Substitutions in a minibinder against ferrous iron transport protein A

The target is ferrous iron transport protein A from Chloroflexota.

Target sequence: MMTGQTTLDQLQPGVKARVISLANTGTERRRFMDLGILPGARIEVELQNPLGDPTAYRIRGAVIALRREQANQIAITMEEETERQ

Starting binder sequence: PPYKKTIEKHYPGVKAEDIVVINEPPKVIPLEFDSVVVRSKSGRRFLVLIDEDENALGIFELPQ

The two are predicted to dock like this:
């Protein structure tokens, strides 16, 4: 069972997560879905930058830079490394 | 451009005057950002997210 629900902007490097839902709407929501940001998608922090925001996240095979205000629209559940296939 | 000095400030050993723009598709999708991909003299590569005045809004060092 996955532990806790939060938003993507809270995800720390080295922690794996899955997307639960998107709170955004309209064109931005469609764009996120086209990029693979969908319920069930695995997501993790790929690159940080010294300016603090935005952060680059890996979603499937793509790396996408998102600002905190975009990332906080994406509900996730964090997964610990104890989950088995 | 102002982003070159910002890179120099945050990445020891990188000099702003040695940074060149390269014609490479970004490996990070800069959703709703303008961006440039640049290379240092030592071959380190960066994706820089920029505003309309070319100030750095974000800097990601790209893996080799």
């Amino acid at each position: 069972m996955m532990t806790g629900q939060t938003t993507l902007d809270q995800l720390q490097p080295g922690v794996k997560a899955r997307v639960i839902s998107l709170a955004n709407t309209g064109t931005e929501r469609r764009r996120f879905m086209d990029l693979g940001i969908l319920p069930g998608a695995r997501i993790e922090v790929e690159l940080q930058n010294p300016l603090g925001d935005p952060t680059a996240y890996r979603i499937r095979g793509a790396v996408i830079a998102l600002r905190r205000e975009q990332a906080n629209q994406i509900a996730i559940t964090m997964e610990e490394e104890t989950e088995r296939q | 451009p102002p982003y070159k000095k910002t890179i120099e400030k945050h990445y020891p050993g990188v000099k702003a005057e040695d940074i060149v723009v390269i014609n490479e598709p970004p490996k990070v999708i800069p959703l709703e950002f303008d961006s440039v991909v640049v290379r240092s003299k030592s071959g380190r590569r960066f994706l820089v997210l920029i505003d309309e005045d070319e100030n750095a809004l974000g800097i990601f060092e790209l893996p080799q």

All structures and binding changes described here come from computational prediction, not from laboratory measurement.

The first variant, p.Phe60Gln, comes out far behind the starting design in the prediction. In the binder's third strand, Phe60 lies against a broad patch formed by target Leu47, Gln48, Asn49, Pro54, Thr55, Ala56 and Ala65. With glutamine there, the binder cannot be placed reliably on the target. A flexible, polar amide is probably a poor replacement for a flat, nonpolar ring on this surface. The starting design remains the running best.

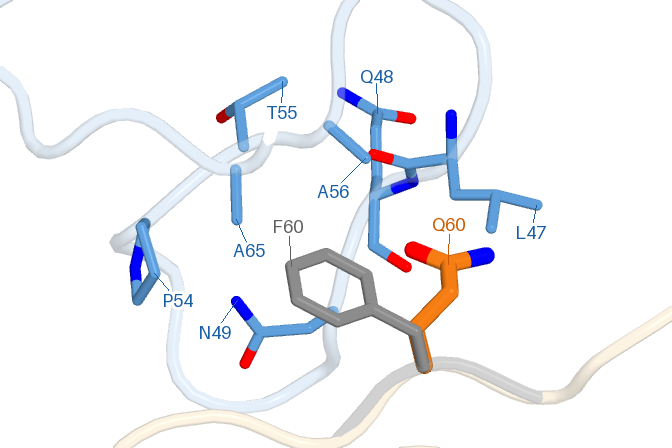
Binder p.Phe60Gln is overlaid on the earlier pose, with the old side chain gray, the new one orange and target residues, including Leu47, Pro54 and Ala65, blue. Only one of the repeated predictions is pictured each time, with dashes for its possible hydrogen bonds; the text counts only contacts that most of the models share.

The substitution p.Val28Ile is predicted to be harmless but brings no clear gain, so it is not kept. Val28, in a binder loop, rests on target Val63 and Ala65. Isoleucine preserves these contacts and, with its extra carbon, also reaches target Ala56. The site appears to have room for a slightly larger side chain of similar shape.

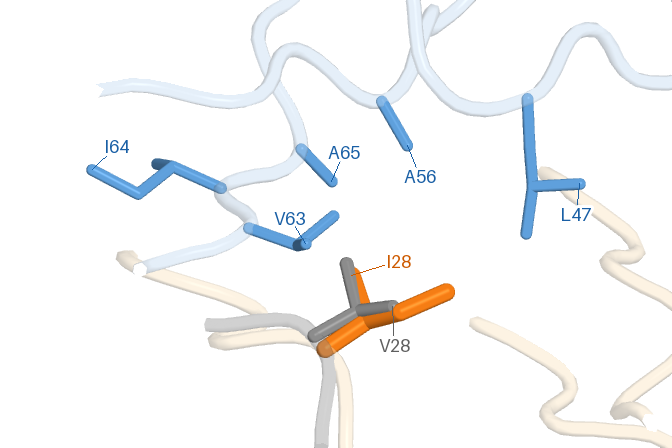
Binder p.Val28Ile is shown with target Leu47, Ala56, Val63, Ile64 and Ala65.

With p.Gly58Ala, in the binder's third strand, the prediction is about level with the running best, and glycine stays. Gly58 only grazes target Asn49, Leu51 and Pro54, whereas alanine settles against Asn49 and Pro54. Nearby, binder Ile59 gains contact with target Pro50 while binder Leu49 loses target Pro54, so the gains and the loss may cancel.

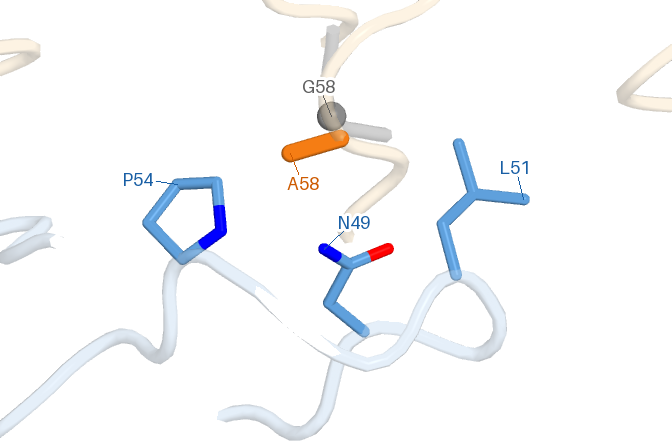
Binder p.Gly58Ala is shown beside target Asn49, Leu51 and Pro54.

The neighboring substitution p.Leu57Tyr is computed to be unfavorable and is dropped. Binder Leu57 skims target Leu51, Asp53 and Pro54, and the larger tyrosine adds only a faint contact with target Asn49. Binder Thr6 and Ile59 both gain packing against target Leu51, so the contacts do not explain the setback.

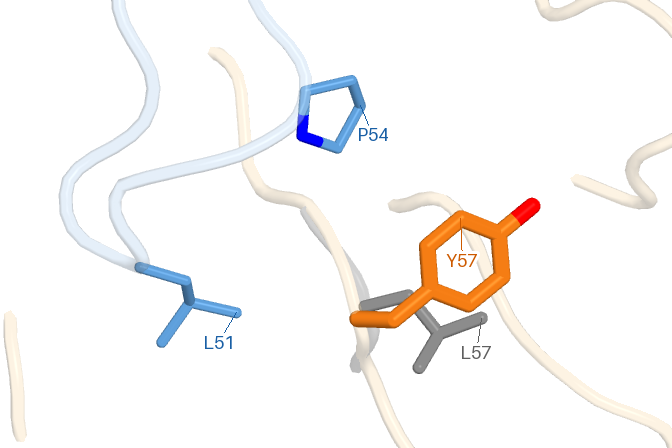
Binder p.Leu57Tyr appears with target Leu51 and Pro54.

Back in the binder loop, p.Leu31Thr is predicted to be neutral, leaving the running best unchanged. Leucine nestles against target Arg31, Phe32, Leu35 and Ile64. The smaller threonine gives up that packing and forms a hydrogen bond to the backbone of target Ala65. The polar bond plausibly compensates for the lost nonpolar contact.

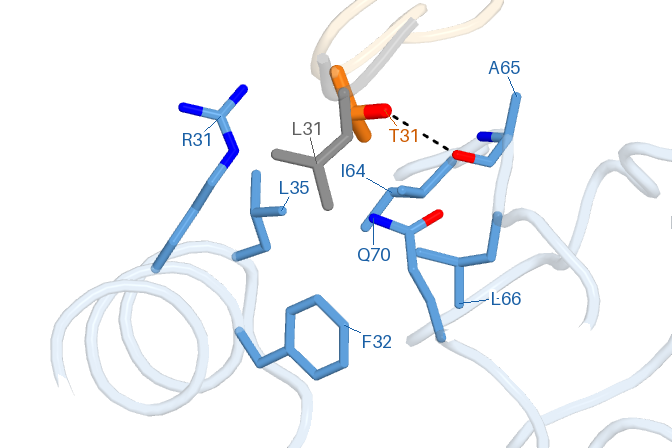
Binder p.Leu31Thr is shown among target residues including Arg31, Phe32, Leu35, Ile64 and Ala65.

The variant p.Phe60Tyr is predicted to destabilize the complex and is set aside. Tyrosine covers much of the same patch and makes a hydrogen bond to the backbone of target Pro54, but contact with target Gln48 and Ala65 disappears. Accommodating the hydroxyl may shift the ring from its preferred seat. Together with the glutamine result, this suggests that the patch suits a wholly nonpolar ring.

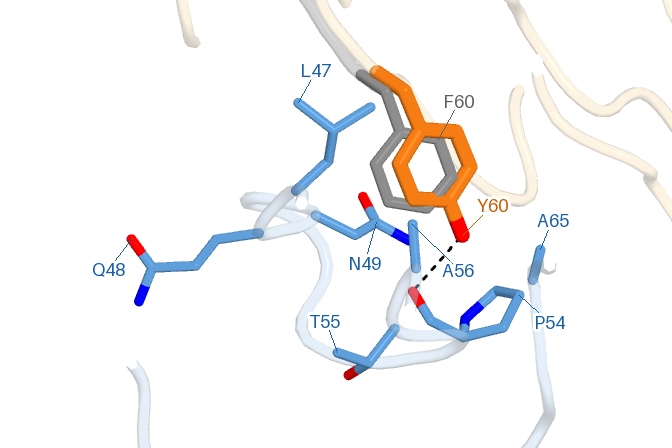
Binder p.Phe60Tyr is shown against target residues including Gln48, Pro54 and Ala65.

Next, p.Lys27Glu comes out ahead in the prediction and becomes the running best. This binder loop residue only brushes target Val63, both before and after, so direct contacts do not account for the gain. The change from positive to negative charge might improve longer-range attraction to the target's arginines, but that is an inference.

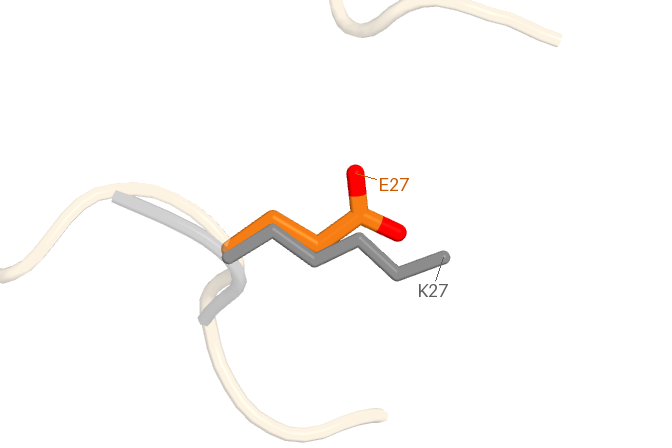
Binder p.Lys27Glu is shown with no target residue near enough to draw.

On the Glu27 background, p.Phe33His, p.Phe60Val and p.Glu61Lys are made together, and the combination is computed to be strongly unfavorable. Beforehand, binder Phe33 leans on target Pro54 and Arg67, binder Phe60 covers its broad patch, and binder Glu61 lightly touches target Leu47. Afterward there is no dependable model of the complex. Losing the Phe60 ring is a reasonable suspect given the earlier variants, but its effect cannot be separated from the others. None is kept.

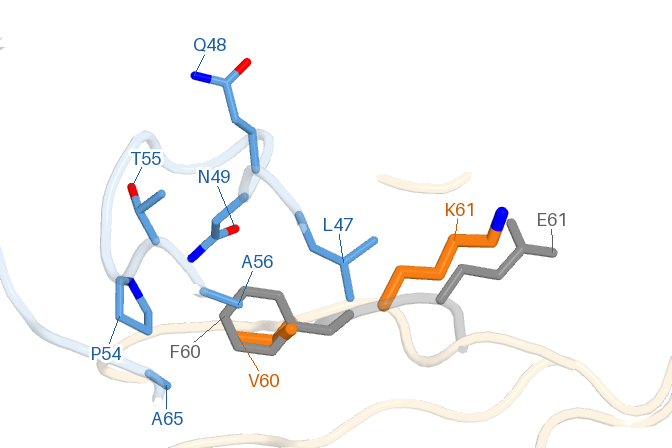
Binder p.Phe60Val and p.Glu61Lys appear with target residues including Leu47, Asn49, Pro54 and Ala56.

The single substitution p.Phe33Asp is predicted to stabilize the complex and joins Glu27 in the running best. In place of a ring lying against target Pro54 and Arg67, the binder loop now offers a carboxylate that forms a salt bridge with Arg67. Binder Val28 loses a contact with target Ile64. Pairing with the arginine's positive charge appears to be worth more than the packing surrendered.

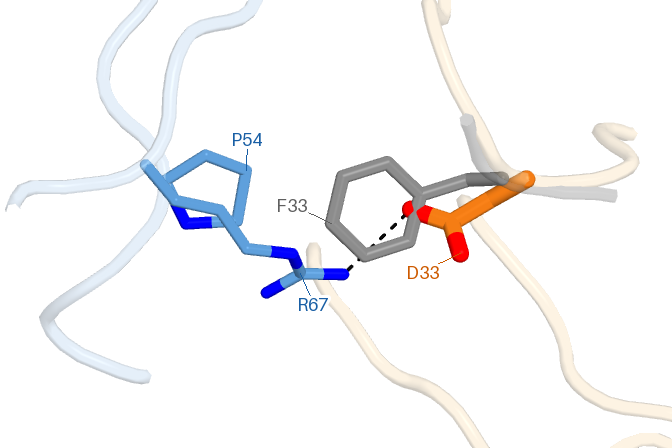
Binder p.Phe33Asp is shown with target Pro54 and Arg67.

In the binder's third strand, p.Ile59Lys is predicted to be very harmful and is rejected. Ile59 makes a backbone hydrogen bond to target Asn49, while the lysine variant has no trustworthy bound arrangement. Lysine has the same backbone groups, so the trouble presumably starts with its side chain. It adds a charge and lacks the branching near the backbone that helps isoleucine support a strand.

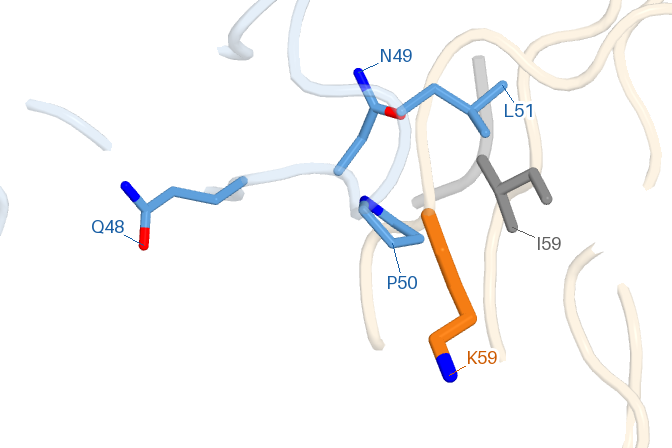
Binder p.Ile59Lys is overlaid on the earlier pose beside target Gln48, Asn49, Pro50 and Leu51.

The substitution p.Gly58Ala returns, now alongside Glu27 and Asp33, and is again computed to be neutral. Alanine turns a glancing contact with target Pro54 into firmer packing, and binder Thr6 gains target Leu51, but binder Leu49 once more loses Pro54. One binder residue seems simply to take over from another at this proline. The running best retains glycine.

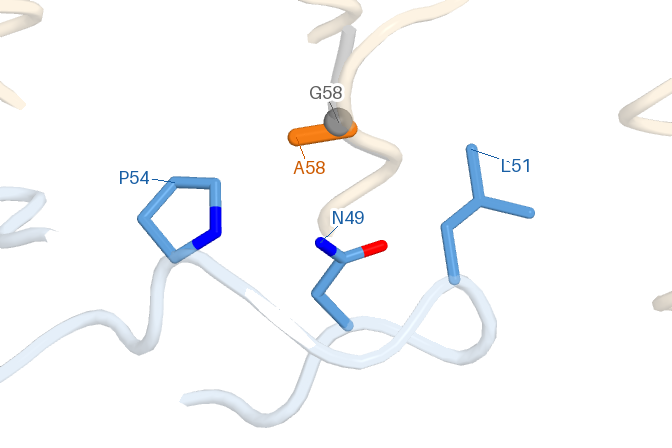
Binder p.Gly58Ala appears with target Asn49, Leu51 and Pro54.

The variant p.Leu31Gln comes out about even in the prediction and is not adopted. In the running best, binder Leu31 has a backbone hydrogen bond to target Arg31 and lies against target Arg31, Ile64 and Leu66. Glutamine retains only the Leu66 contact. As with threonine, shedding leucine's contacts costs little, a reminder that a well-connected residue is not necessarily essential.

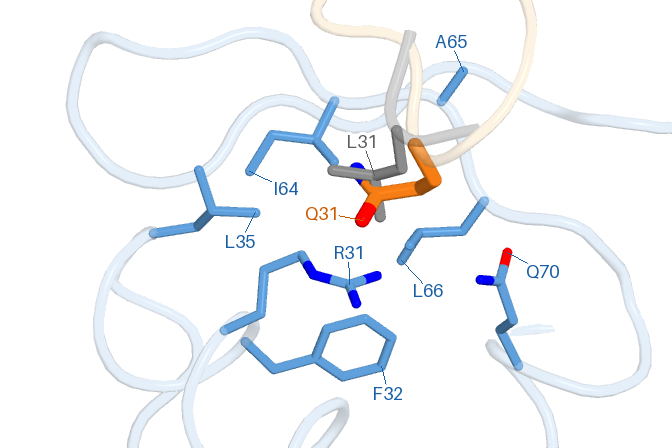
Binder p.Leu31Gln is shown among target residues including Arg31, Ile64 and Leu66.

In the binder's first helix, p.Pro2Lys is predicted to make no real difference and is not carried forward. Neither proline nor lysine has a persistent contact with the target, which probably explains why the added charge goes unnoticed.

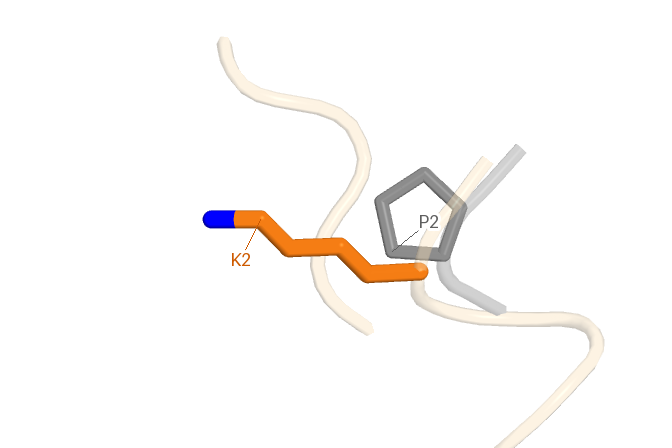
Binder p.Pro2Lys is shown with no target residue within drawing range.

At the same position, p.Pro2His is computed to be harmless, and proline again stays. Histidine also finds no lasting partner on the target. Similar results from such different side chains suggest that this position contributes little to the interface.

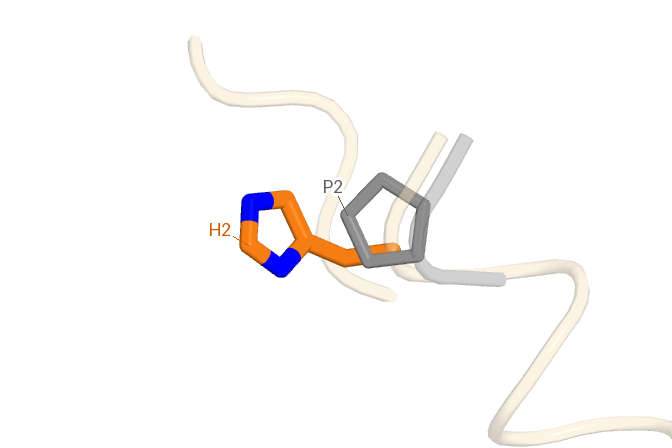
Binder p.Pro2His appears without target residues, as none is close enough.

A variant combining p.Val28Asp, p.Ile29Leu and p.Leu31Asn falls far behind in the prediction and is discarded. In the running best, binder Val28 sits on target Val63 and Ala65. Binder Ile29 forms backbone-to-backbone hydrogen bonds with those same residues and, like binder Leu31, touches target Ile64. The altered binder cannot be positioned with any confidence. A charge on this nonpolar surface could disrupt the backbone pairing, although no single substitution can be blamed.

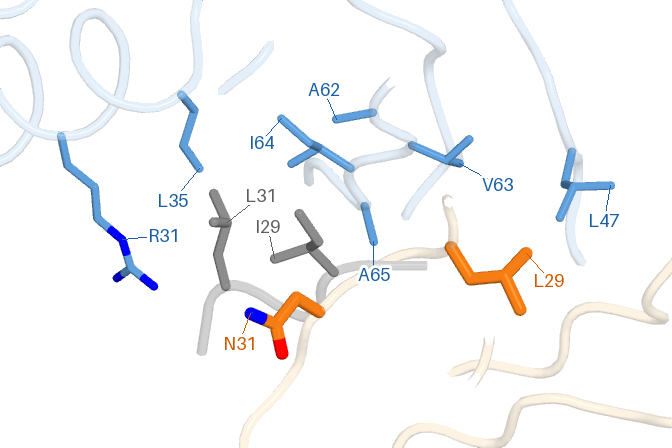
Binder p.Ile29Leu and p.Leu31Asn are overlaid on the earlier pose near target residues including Arg31, Val63, Ile64 and Ala65.

Together, p.Tyr11Arg, p.Ile29Phe and p.Leu49Ile are predicted to be harmful, so the running best stands. Binder Arg11 keeps the loop contact that tyrosine makes with target Pro50, and binder Phe29 preserves both the backbone pairing and the packing against target Ile64. In the binder's second strand, Leu49 rests on target Pro54, whereas Ile49 only skirts target Pro54 and Ala65. These modest contact changes do not reveal which substitution is responsible.

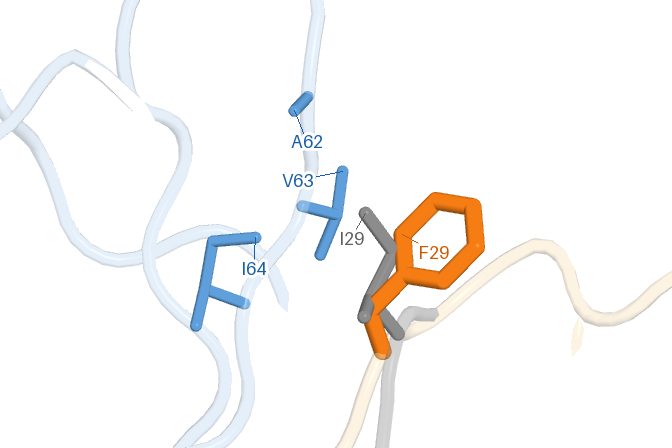
Binder p.Ile29Phe is shown with target Ala62, Val63 and Ile64.

The substitution p.Val28Leu is computed to be unfavorable and is not retained. Leucine keeps target Val63 and reaches target Ala56 but loses target Ala65, which both valine and isoleucine touch. Those two branch at the carbon next to the backbone, while leucine branches farther out. Shape therefore seems to matter here as well as hydrophobicity.

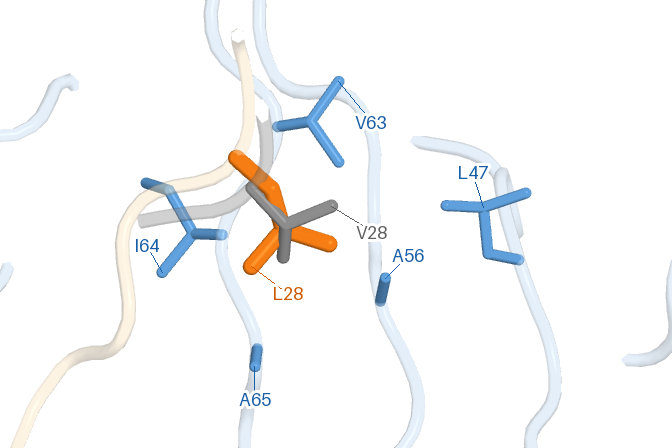
Binder p.Val28Leu appears with target Leu47, Ala56, Val63, Ile64 and Ala65.

The combination of p.Tyr11Ala, p.Ala56Leu and p.Leu57His is predicted to destabilize the complex greatly, and none of it is kept. Binder Leu56, in a loop, packs against target Leu51, which alanine hardly reaches. Binder His57 replaces leucine's faint contacts with packing and a hydrogen bond to target Arg67. Binder Ala11, however, loses tyrosine's contact with target Pro50. That loss may outweigh the gains, though the substitutions are not tested separately.

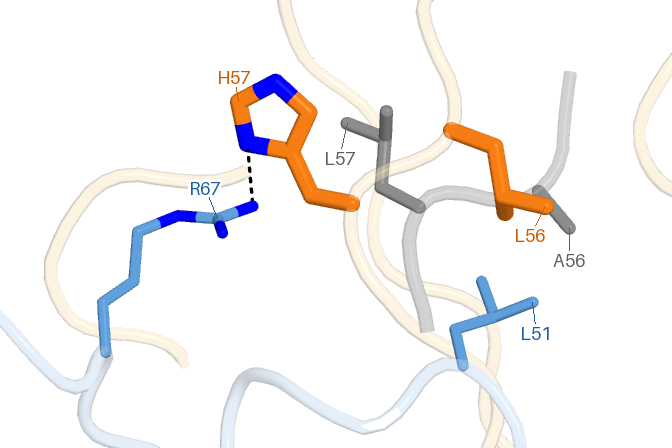
Binder p.Leu57His and p.Ala56Leu are shown with target Leu51 and Arg67.

The variant carrying p.Val28Ile, p.Leu47Gln and p.Gly58Ala is predicted to be helpful and becomes the running best. Binder Ile28 keeps target Val63 and Ala65 and extends to target Leu47, Ala56 and Ile64. Binder Ala58 again takes over target Pro54 from binder Leu49, and binder Thr6 gains target Leu51. Binder position 47, in the second strand, has no sustained target contact as either leucine or glutamine. Since p.Val28Ile and p.Gly58Ala are each neutral alone on earlier backgrounds, the gain could come from their combination, from the changed background or indirectly from Gln47.

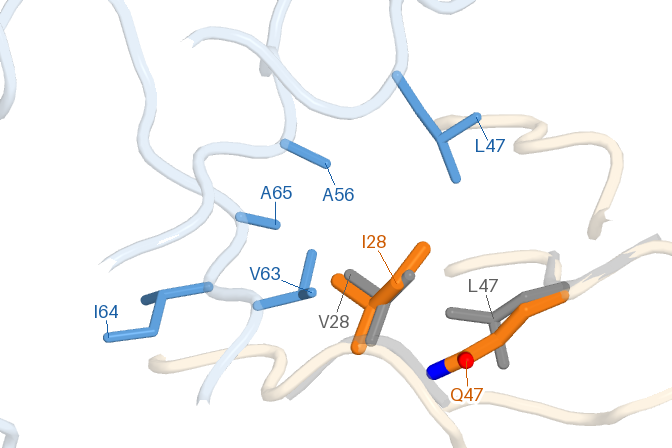
Binder p.Val28Ile and p.Leu47Gln are shown with target Leu47, Ala56, Val63, Ile64 and Ala65.

This variant is the overall best. It carries p.Lys27Glu, p.Val28Ile, p.Phe33Asp, p.Leu47Gln and p.Gly58Ala, comes out far ahead of the starting design in the prediction, and has a confidently modelled interface.

Final binder sequence: PPYKKTIEKHYPGVKAEDIVVINEPPEIIPLEDDSVVVRSKSGRRFQVLIDEDENALAIFELPQ

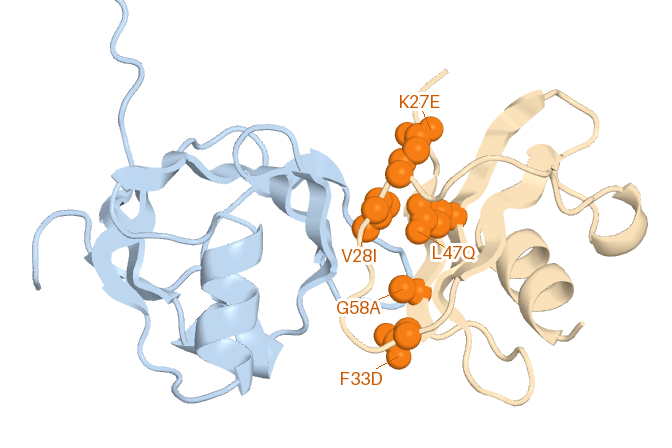
The whole final complex is shown with the target pale blue, the binder pale orange and the side chains that differ from the start as orange spheres.

Against this target, the predictions favor a nonpolar center held in register by backbone hydrogen bonds. Binder position 60 does best with phenylalanine, among the residues tried, covering the patch around target Leu47, Pro54 and Ala65. Position 28 suits valine or isoleucine, next to binder Ile29, whose backbone pairs with target Val63 and Ala65. The target loop from Asn49 to Pro54 is met by binder Thr6, His10, Tyr11, Ala58 and Ile59.

Around that center, the predictions favor acidic side chains at binder position 33, which pairs with target Arg67, and at position 27, for less evident reasons. In the final model, the unchanged binder Glu32 also forms a salt bridge with Arg67 and a hydrogen bond to target Gln70, although it lies near the like charge of target Glu28. Binder position 31 tolerates threonine or glutamine, and position 2 accepts lysine or histidine.

The predictions argue against glutamine or tyrosine at binder position 60, lysine at 59, tyrosine at 57 and leucine at 28. Making the binder loop from 28 to 31 much more polar, or trimming binder Tyr11, also looks risky, though that evidence comes only from combined substitutions.